The target was an MPN domain-containing protein from Bacillota, possibly represented here by just one domain. Its binding site combined a helical face with neighbouring loops and strands. The binder was a nanobody, numbered sequentially along its chain rather than by an antibody scheme.

Target sequence: MIIKLKDELYQKLLNHTQAEFPNEACGLVAGVITDDEIEVKEVYTMTNLDASAEHFTMDPKEQFAVVKEVRNKGYDLIGNYHSHPFTPSRPSEEDKRLAYDEDAIYFILSLKDEDPVLKAFSIKEQKDVTQVEIELI

Starting nanobody: QVQLQESGGGLVQPGGSLRLSCAASGSISSFYGVGWYRQVPGKERELVATIATFSPPNFADSARGRFTISRGNAKNTVYLQMNNLKPEDTAVYYCWSADVLGDDDETWGQGTQVTVSS

Here is the predicted structure of the unmutated complex.
Amino acid sequence: MIIKLKDELYQKLLNHTQAEFPNEACGLVAGVITDDEIEVKEVYTMTNLDASAEHFTMDPKEQFAVVKEVRNKGYDLIGNYHSHPFTPSRPSEEDKRLAYDEDAIYFILSLKDEDPVLKAFSIKEQKDVTQVEIELI
Amino acid sequence: QVQLQESGGGLVQPGGSLRLSCAASGSISSFYGVGWYRQVPGKERELVATIATFSPPNFADSARGRFTISRGNAKNTVYLQMNNLKPEDTAVYYCWSADVLGDDDETWGQGTQVTVSS
């Protein structure tokens, strides 16, 4: 399984996370899922209701509107993203505990170091983390 | 059109627990989101906890660590487990759902009163 992410969508995600620094940014990721490949078609930036550097809460009305748009476009929901302003691109214990959907891909962008680091994860049983490869295209 | 009915409210002492249930008149497996809001008289409804597709559960800061939200096995029930209840949790609790298929995107229950008092 490989995730293909166009540079313009990566930049949309990065710009959002940088604009929200030092708070966590969050959003939703949609596209097309096949047996071997996930192609990201859209990144939906969301409001973090918590205004916090350590956790996030999405606005349910924003989430609902995005899901409706994704279905109207004929895309699949792939998962979500959030930023780690001060920690690495790795799921925290809280991130794992809150990973209720085993089919979702969890994208984490770290702003801890000089260069941003984006990684993607599959999380099973709220504890078993597998990194999913991202190919920037 | 799905209808939502809350139950499980009541009077409880501070530090106590309650489990709220929300029964839907039909399957909610196609719904994007389900959850709970609450309202104190004279204030707007506020989020307590929601579950949405491909998203972590959302919790208000006041609920984080004390409340748990889940779906029932039959896919037409949503539960809110409330632990370590405080007087400020006193409110009418409303079940909420969001469906992307209907004319009305949001559905609300009629509410169940929760009172936390010694």
């Amino acid at each position: 399984m490989i995730i293909k992410l166009k540079d313009e969508l990566y930049q949309k995600l990065l710009n959002h996370t940088q604009a929200e620094f030092p708070n966590e940014a969050c959003g939703l990721v949609a596209g097309v899922i096949t047996d071997d490949e996930i192609e990201v078609k859209e990144v939906y930036t969301m409001t973090n209701l918590d205004a916090s550097a350590e956790h996030f809460t999405m606005d349910p009305k924003e989430q609902f509107a995005v899901v409706k748009e994704v279905r109207n476009k004929g895309y699949d929901l792939i998962g979500n993203y959030h930023s780690h302003p001060f920690t690495p691109s790795r799921p925290s214990e809280e991130d794992k505990r809150l990973a209720y959907d085993e089919d979702a891909i969890y994208f984490i962008l770290s702003l801890k170091d000089e260069d941003p680091v984006l990684k993607a994860f599959s999380i099973k049983e709220q504890k078993d983390v597998t990194q999913v490869e991202i190919e920037l295209i | 059109q799905v209808q939502l009915q809350e139950s499980g409210g009541g009077l409880v002492q501070p530090g106590g627990s309650l489990r709220l249930s929300c029964a839907a008149s039909g399957s909610i497996s196609s719904f994007y989101g389900v959850g709970w809001y609450r309202q104190v008289p004279g204030k707007e409804r506020e989020l307590v906890a929601t579950i949405a597709t491909f998203s972590p559960p959302n919790f208000a800061d006041s609920a984080r660590g004390r409340f748990t939200i889940s779906r029932g096995n039959a896919k037409n029930t949503v539960y809110l487990q409330m632990n370590n209840l405080k007087p400020e949790d006193t409110a009418v609790y409303y079940c909420w759902s969001a469906d992307v298929l209907g004319d009305d995107d949001e559905t609300w229950g009629q509410g169940t009163q929760v009172t936390v008092s010694s």

Initially, the binder's CDR1 and CDR3 lay against the target helix bearing Gln63, Phe64 and Val67, while CDR2 reached the strand around Leu77 and the surface around Thr57, Leu98 and Tyr100. Binding was never measured, and every structure and outcome below was a computational prediction.

Following Ser55→Thr and Asp105→Leu, the first candidate was predicted to bind about as tightly as the starting design, which remained the running best. In CDR2, threonine preserved the hydrogen bond to target Gln63 and also reached Leu28. In CDR3, the new leucine lost the aspartate's contact with target Phe64.

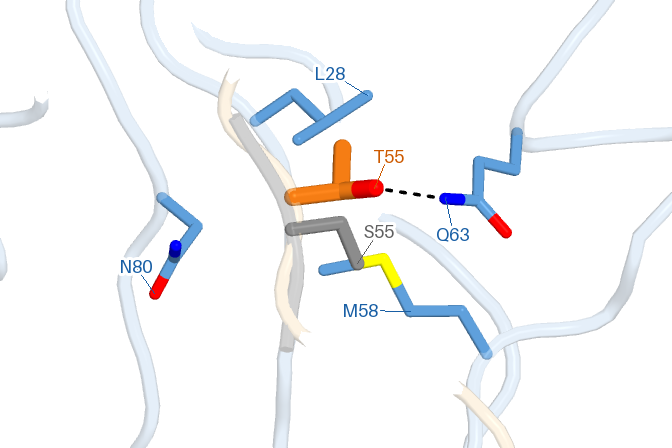
Ser55→Thr near target Leu28, Met58 and Gln63, with the old side chain gray, the new one orange and target residues blue. Dashes in these pictures mark polar contacts in a single prediction; the text follows the consensus of the predictions, so the two can differ.

If Ser55→Tyr and Leu101→Arg were made, the model indicated, binding would be compromised. No reliable complex emerged. Tyrosine may have been too bulky beside target Gln63, or the new arginine may have been repelled by target Arg71, which the leucine had contacted.

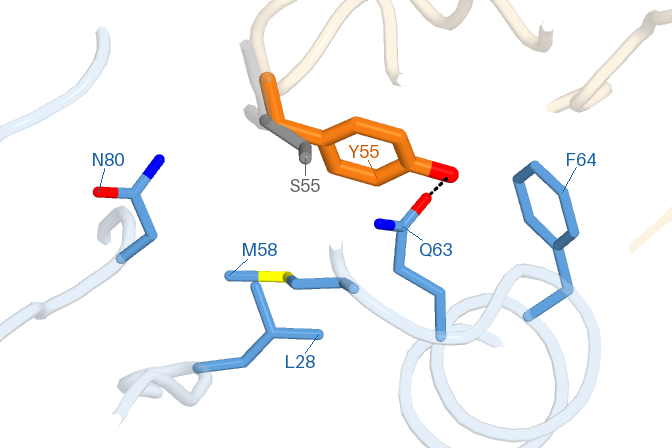
Ser55→Tyr near target Leu28, Met58, Gln63 and Phe64.

The next candidate carried Thr53→Met and Trp96→Leu. Its predicted affinity was neither raised nor lowered, and neither mutation was kept. Methionine, like threonine, only grazed target Leu77 and Asp101, while leucine gave up the tryptophan's contact with target Pro60. The binder shifted, trading some contacts for others.

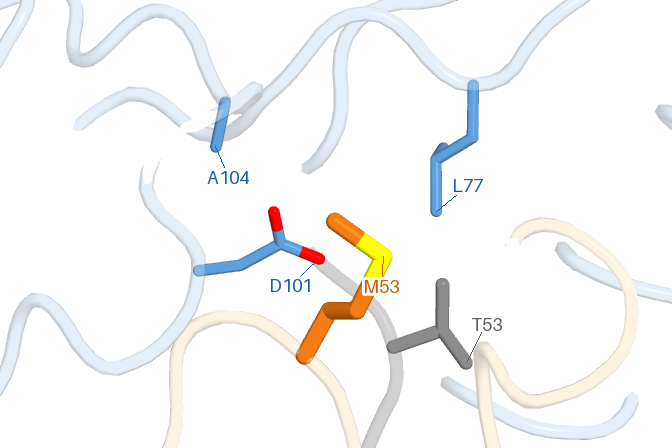
Thr53→Met near target Leu77, Asp101 and Ala104.

Following Ala52→Asn and Phe54→Leu in CDR2, the binder was expected to bind more tightly, and became the running best. Asn52 only brushed the target. Leu54 retained target Leu77, Gly79 and a backbone hydrogen bond to Asn80, and gained Leu28, but lost Ile78, Asp101, Asp103 and Ala104. As the binder repositioned, its Ser55 switched its hydrogen bond from target Gln63 to the Met58 backbone. These exchanges did not clearly explain the gain.

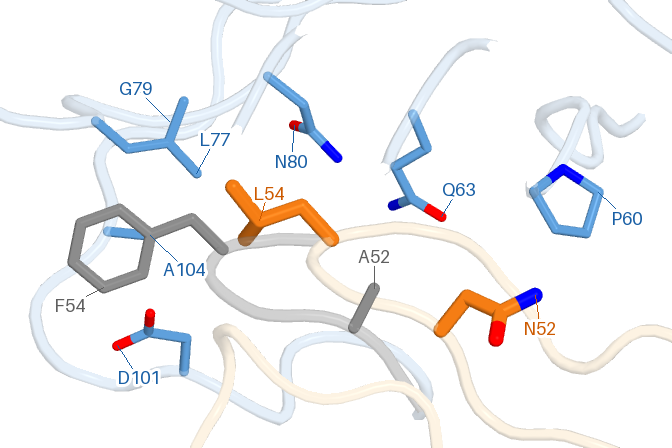
Phe54→Leu and Ala52→Asn near target Gln63, Leu77, Asn80 and Asp101.

With Thr53→His and Val100→Tyr, modelled binding was essentially untouched, so the running best stood. Histidine added a hydrogen bond to target Asp101. The tyrosine still met target Phe64 and Val67 but no longer Lys68, which also lost its salt bridge with binder Asp105. Gains and losses may have cancelled.

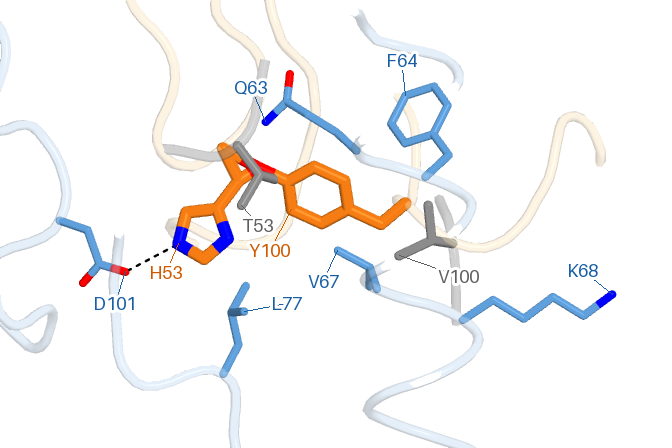
Val100→Tyr and Thr53→His near target Phe64, Val67, Lys68 and Asp101.

Tyr32→Phe and Pro57→Leu came next. Relative to the running best, predicted affinity was greatly raised, and both were carried forward. In CDR1, Tyr32 had by then lost steady contact, whereas phenylalanine rested against target Gln63, Phe64 and Val67. Leu57 contacted target Leu98 and Tyr100 and formed a backbone-to-backbone hydrogen bond with Leu98. Proline lacks an amide hydrogen to donate, so its replacement plausibly enabled this pairing, although the binder also moved.

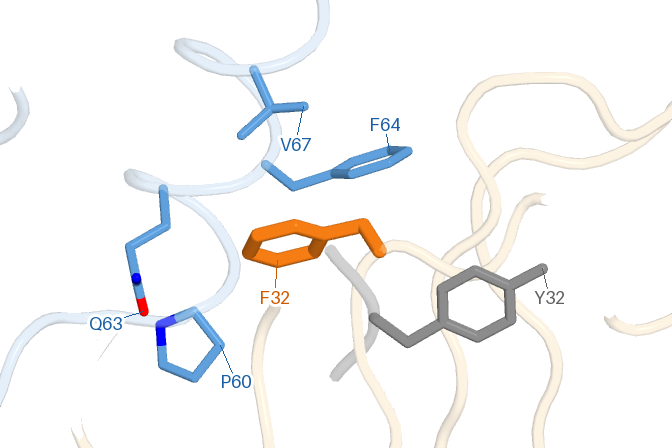
Tyr32→Phe near target Gln63, Phe64 and Val67.

Following Ile51→Val, Asn52→Ala, Leu57→Tyr and Leu101→Ile, the binder was predicted to bind far less tightly and could not be placed with confidence. Ile51 and Leu57 had both leaned on target Tyr100, and Asn52 now had a hydrogen bond to target Gln63 that alanine could not reproduce. Leu101 had been marginal. Disruption of CDR2 was therefore a likely cause.

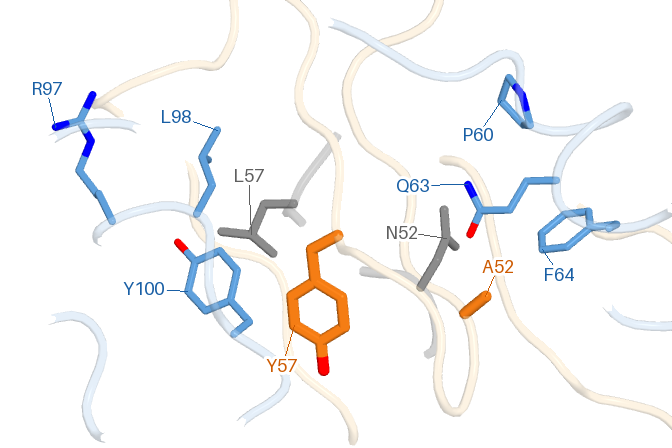
Leu57→Tyr and Asn52→Ala near target Gln63, Leu98 and Tyr100.

If Phe32→Leu, Ser55→Pro, Asn58→Phe and Glu106→Asp were made, binding would probably be severely compromised. Again the model found no dependable arrangement. Ser55 and Asn58 had each hydrogen-bonded to target Gln63, and Asn58 also to the Met58 backbone, which their nonpolar replacements could not do through their side chains. The Phe32 ring was lost too, so no single cause could be assigned.

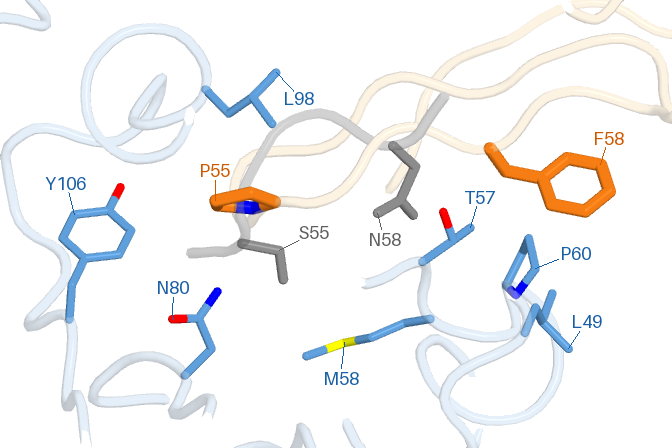
Ser55→Pro and Asn58→Phe near target Thr57, Met58, Pro60 and Asn80.

Another candidate paired Asn58→Ser with Val100→Ile. Its computed affinity was neither raised nor lowered, and it was set aside. Serine stayed against target Thr57 without the asparagine's hydrogen bonds, while isoleucine exchanged the valine's side-chain contacts for a backbone hydrogen bond to target Arg71. A new salt bridge between binder Glu106 and target Lys61 may have offset the losses.

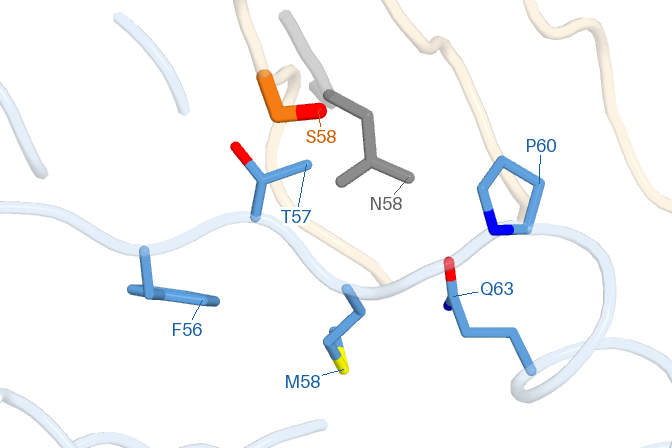
Asn58→Ser near target Thr57, Met58 and Gln63.

Following Phe32→Tyr and Leu101→Gln, the binder was expected to bind about as tightly as the running best, which stayed unchanged. Tyrosine kept target Phe64 and Val67 but not Gln63, and glutamine remained at the fringe of target Arg71. Either aromatic ring thus seemed acceptable at position 32, suggesting that Leu57 had contributed more to the earlier large gain.

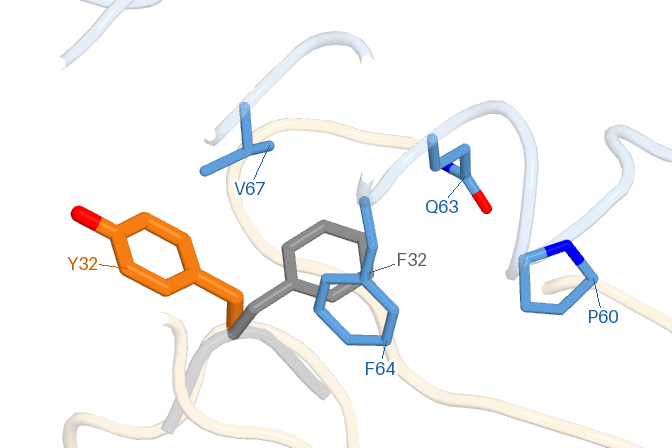
Phe32→Tyr near target Gln63, Phe64 and Val67.

With Asn58→Thr and Val100→Ile, modelled binding was improved, giving a new running best. Threonine forfeited the asparagine's hydrogen bonds and made only glancing contact, whereas isoleucine added target Val67 to Phe64 and Arg71. Fuller hydrophobic coverage of the helix may have helped, but Ile100 had brought no gain alongside Ser58, so any benefit depended on context.

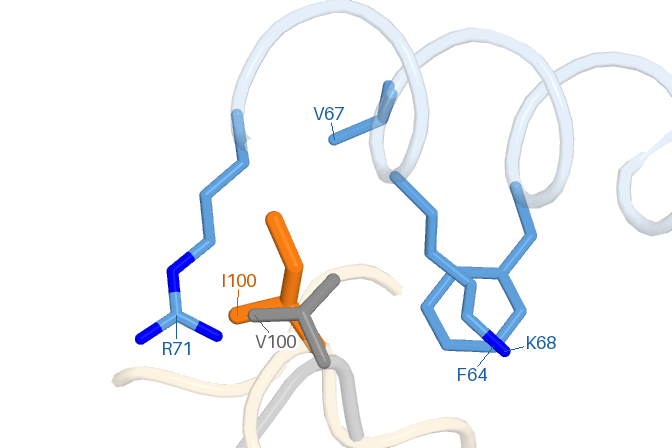
Val100→Ile near target Phe64, Val67 and Arg71.

Ser55→Ala and Ile100→Pro were then combined. Predicted affinity was sharply lowered. Alanine removed the hydrogen bond to target Gln63, proline no longer reached target Arg71, and binder Phe32 lost its hold on the helix. Either the missing hydroxyl or a proline-constrained CDR3 could have unsettled the interface.

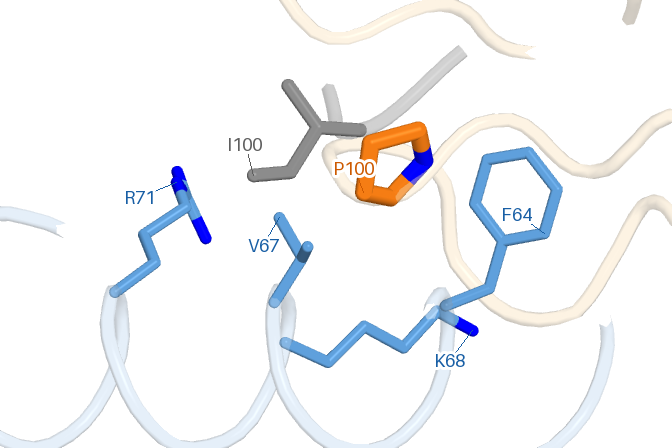
Ile100→Pro near target Phe64, Val67 and Arg71.

Following Phe31→Leu, Thr58→Ser, Phe59→Ile and Leu101→Asp, the binder was predicted to bind more tightly, and all four were retained. Position 31 remained without steady contact, and Ile59 preserved the phenylalanine's interactions with target Thr57 and Leu98. Ser58 restored a hydrogen bond to the target's Met58 backbone and met Pro60, while the new aspartate formed a salt bridge with target Arg71. These polar pairings offered the likeliest explanation, though neither was tested alone.

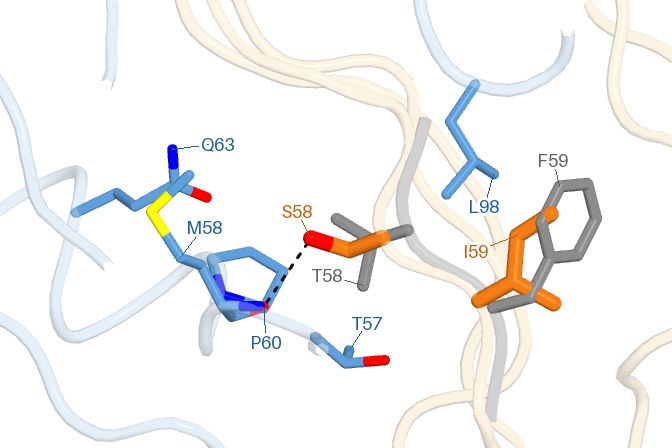
Thr58→Ser and Phe59→Ile near target Thr57, Met58, Pro60 and Leu98.

If Leu54→Asn and Ile100→Trp were made, binding would probably be compromised. Asparagine added a hydrogen bond to the target's Leu77 backbone but lost Asp103 and Ala104. Tryptophan kept only target Arg71, relinquishing Phe64, Val67 and Lys68. The lost packing apparently outweighed the new bond.

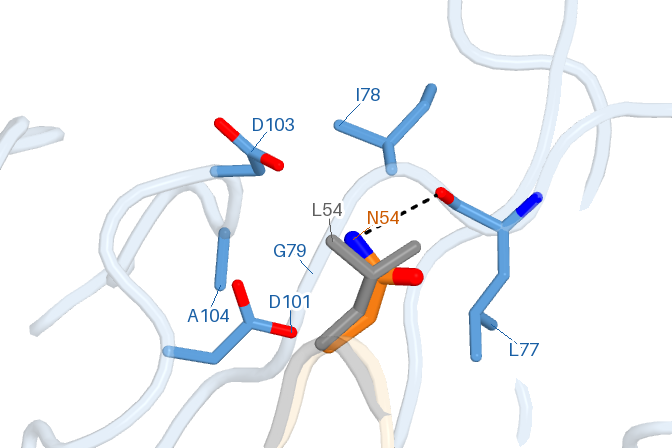
Leu54→Asn near target Leu77, Asp103 and Ala104.

A further candidate carried Phe32→Met and Pro56→Trp. Its predicted affinity fell far below that of the running best, with no credible complex. Pro56 had nestled among target Phe56, Met58, Asn80, Leu98 and Tyr106, a pocket probably too confined for tryptophan. Methionine also removed the ring lying against the target helix.

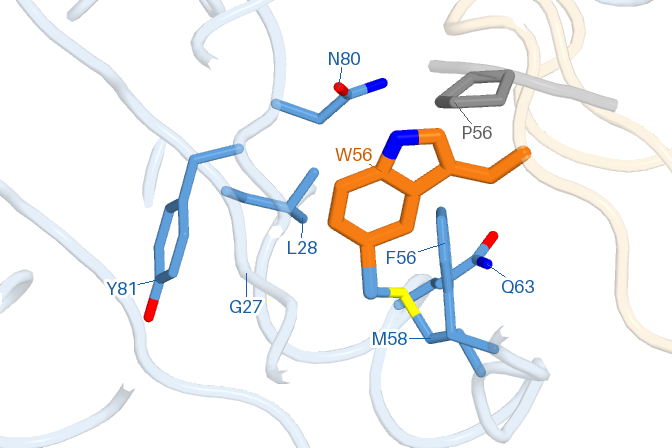
Pro56→Trp near target Phe56, Met58 and Asn80.

The best design overall was the candidate that introduced Leu31, Ser58, Ile59 and Asp101 while inheriting Phe32, Asn52, Leu54, Leu57 and Ile100. It was predicted to bind far more tightly than the starting nanobody, through a confidently modelled interface.

Final nanobody: QVQLQESGGGLVQPGGSLRLSCAASGSISSLFGVGWYRQVPGKERELVATINTLSPLSIADSARGRFTISRGNAKNTVYLQMNNLKPEDTAVYYCWSADIDGDDDETWGQGTQVTVSS

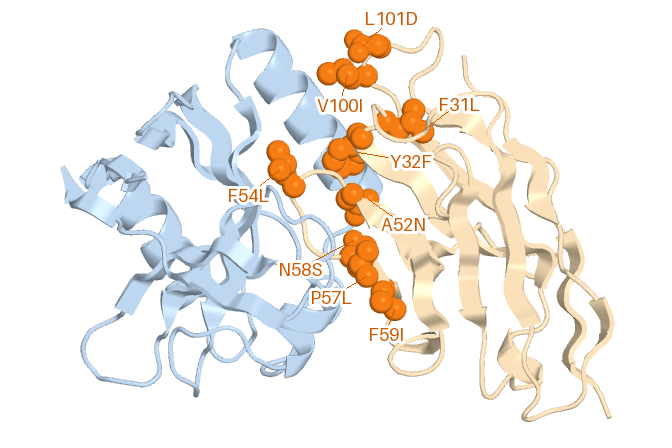
The final complex, with the target pale blue, the binder pale orange and side chains differing from the start as orange spheres.

Overall, the predictions favored a closely fitted CDR2: leucine at 54 against target Leu77, compact proline at 56 in the pocket, and leucine at 57 pairing with the target's Leu98 backbone. Small polar side chains suited positions 52, 55 and 58, beside target Gln63 and Met58. The target's Phe64 and Val67 were best covered by an aromatic residue at binder position 32 and a branched aliphatic one at 100. Acidic binder residues at 101, 105 and 106 complemented target Arg71, Lys68 and Lys61, while framework Arg64 paired with target Asp50 and Glu94. The predictions disfavored candidates with bulky aromatics at positions 55 to 58, no hydroxyl at 55, no ring at 32, proline or tryptophan at 100, or arginine at 101, although each of these was tested only alongside other mutations.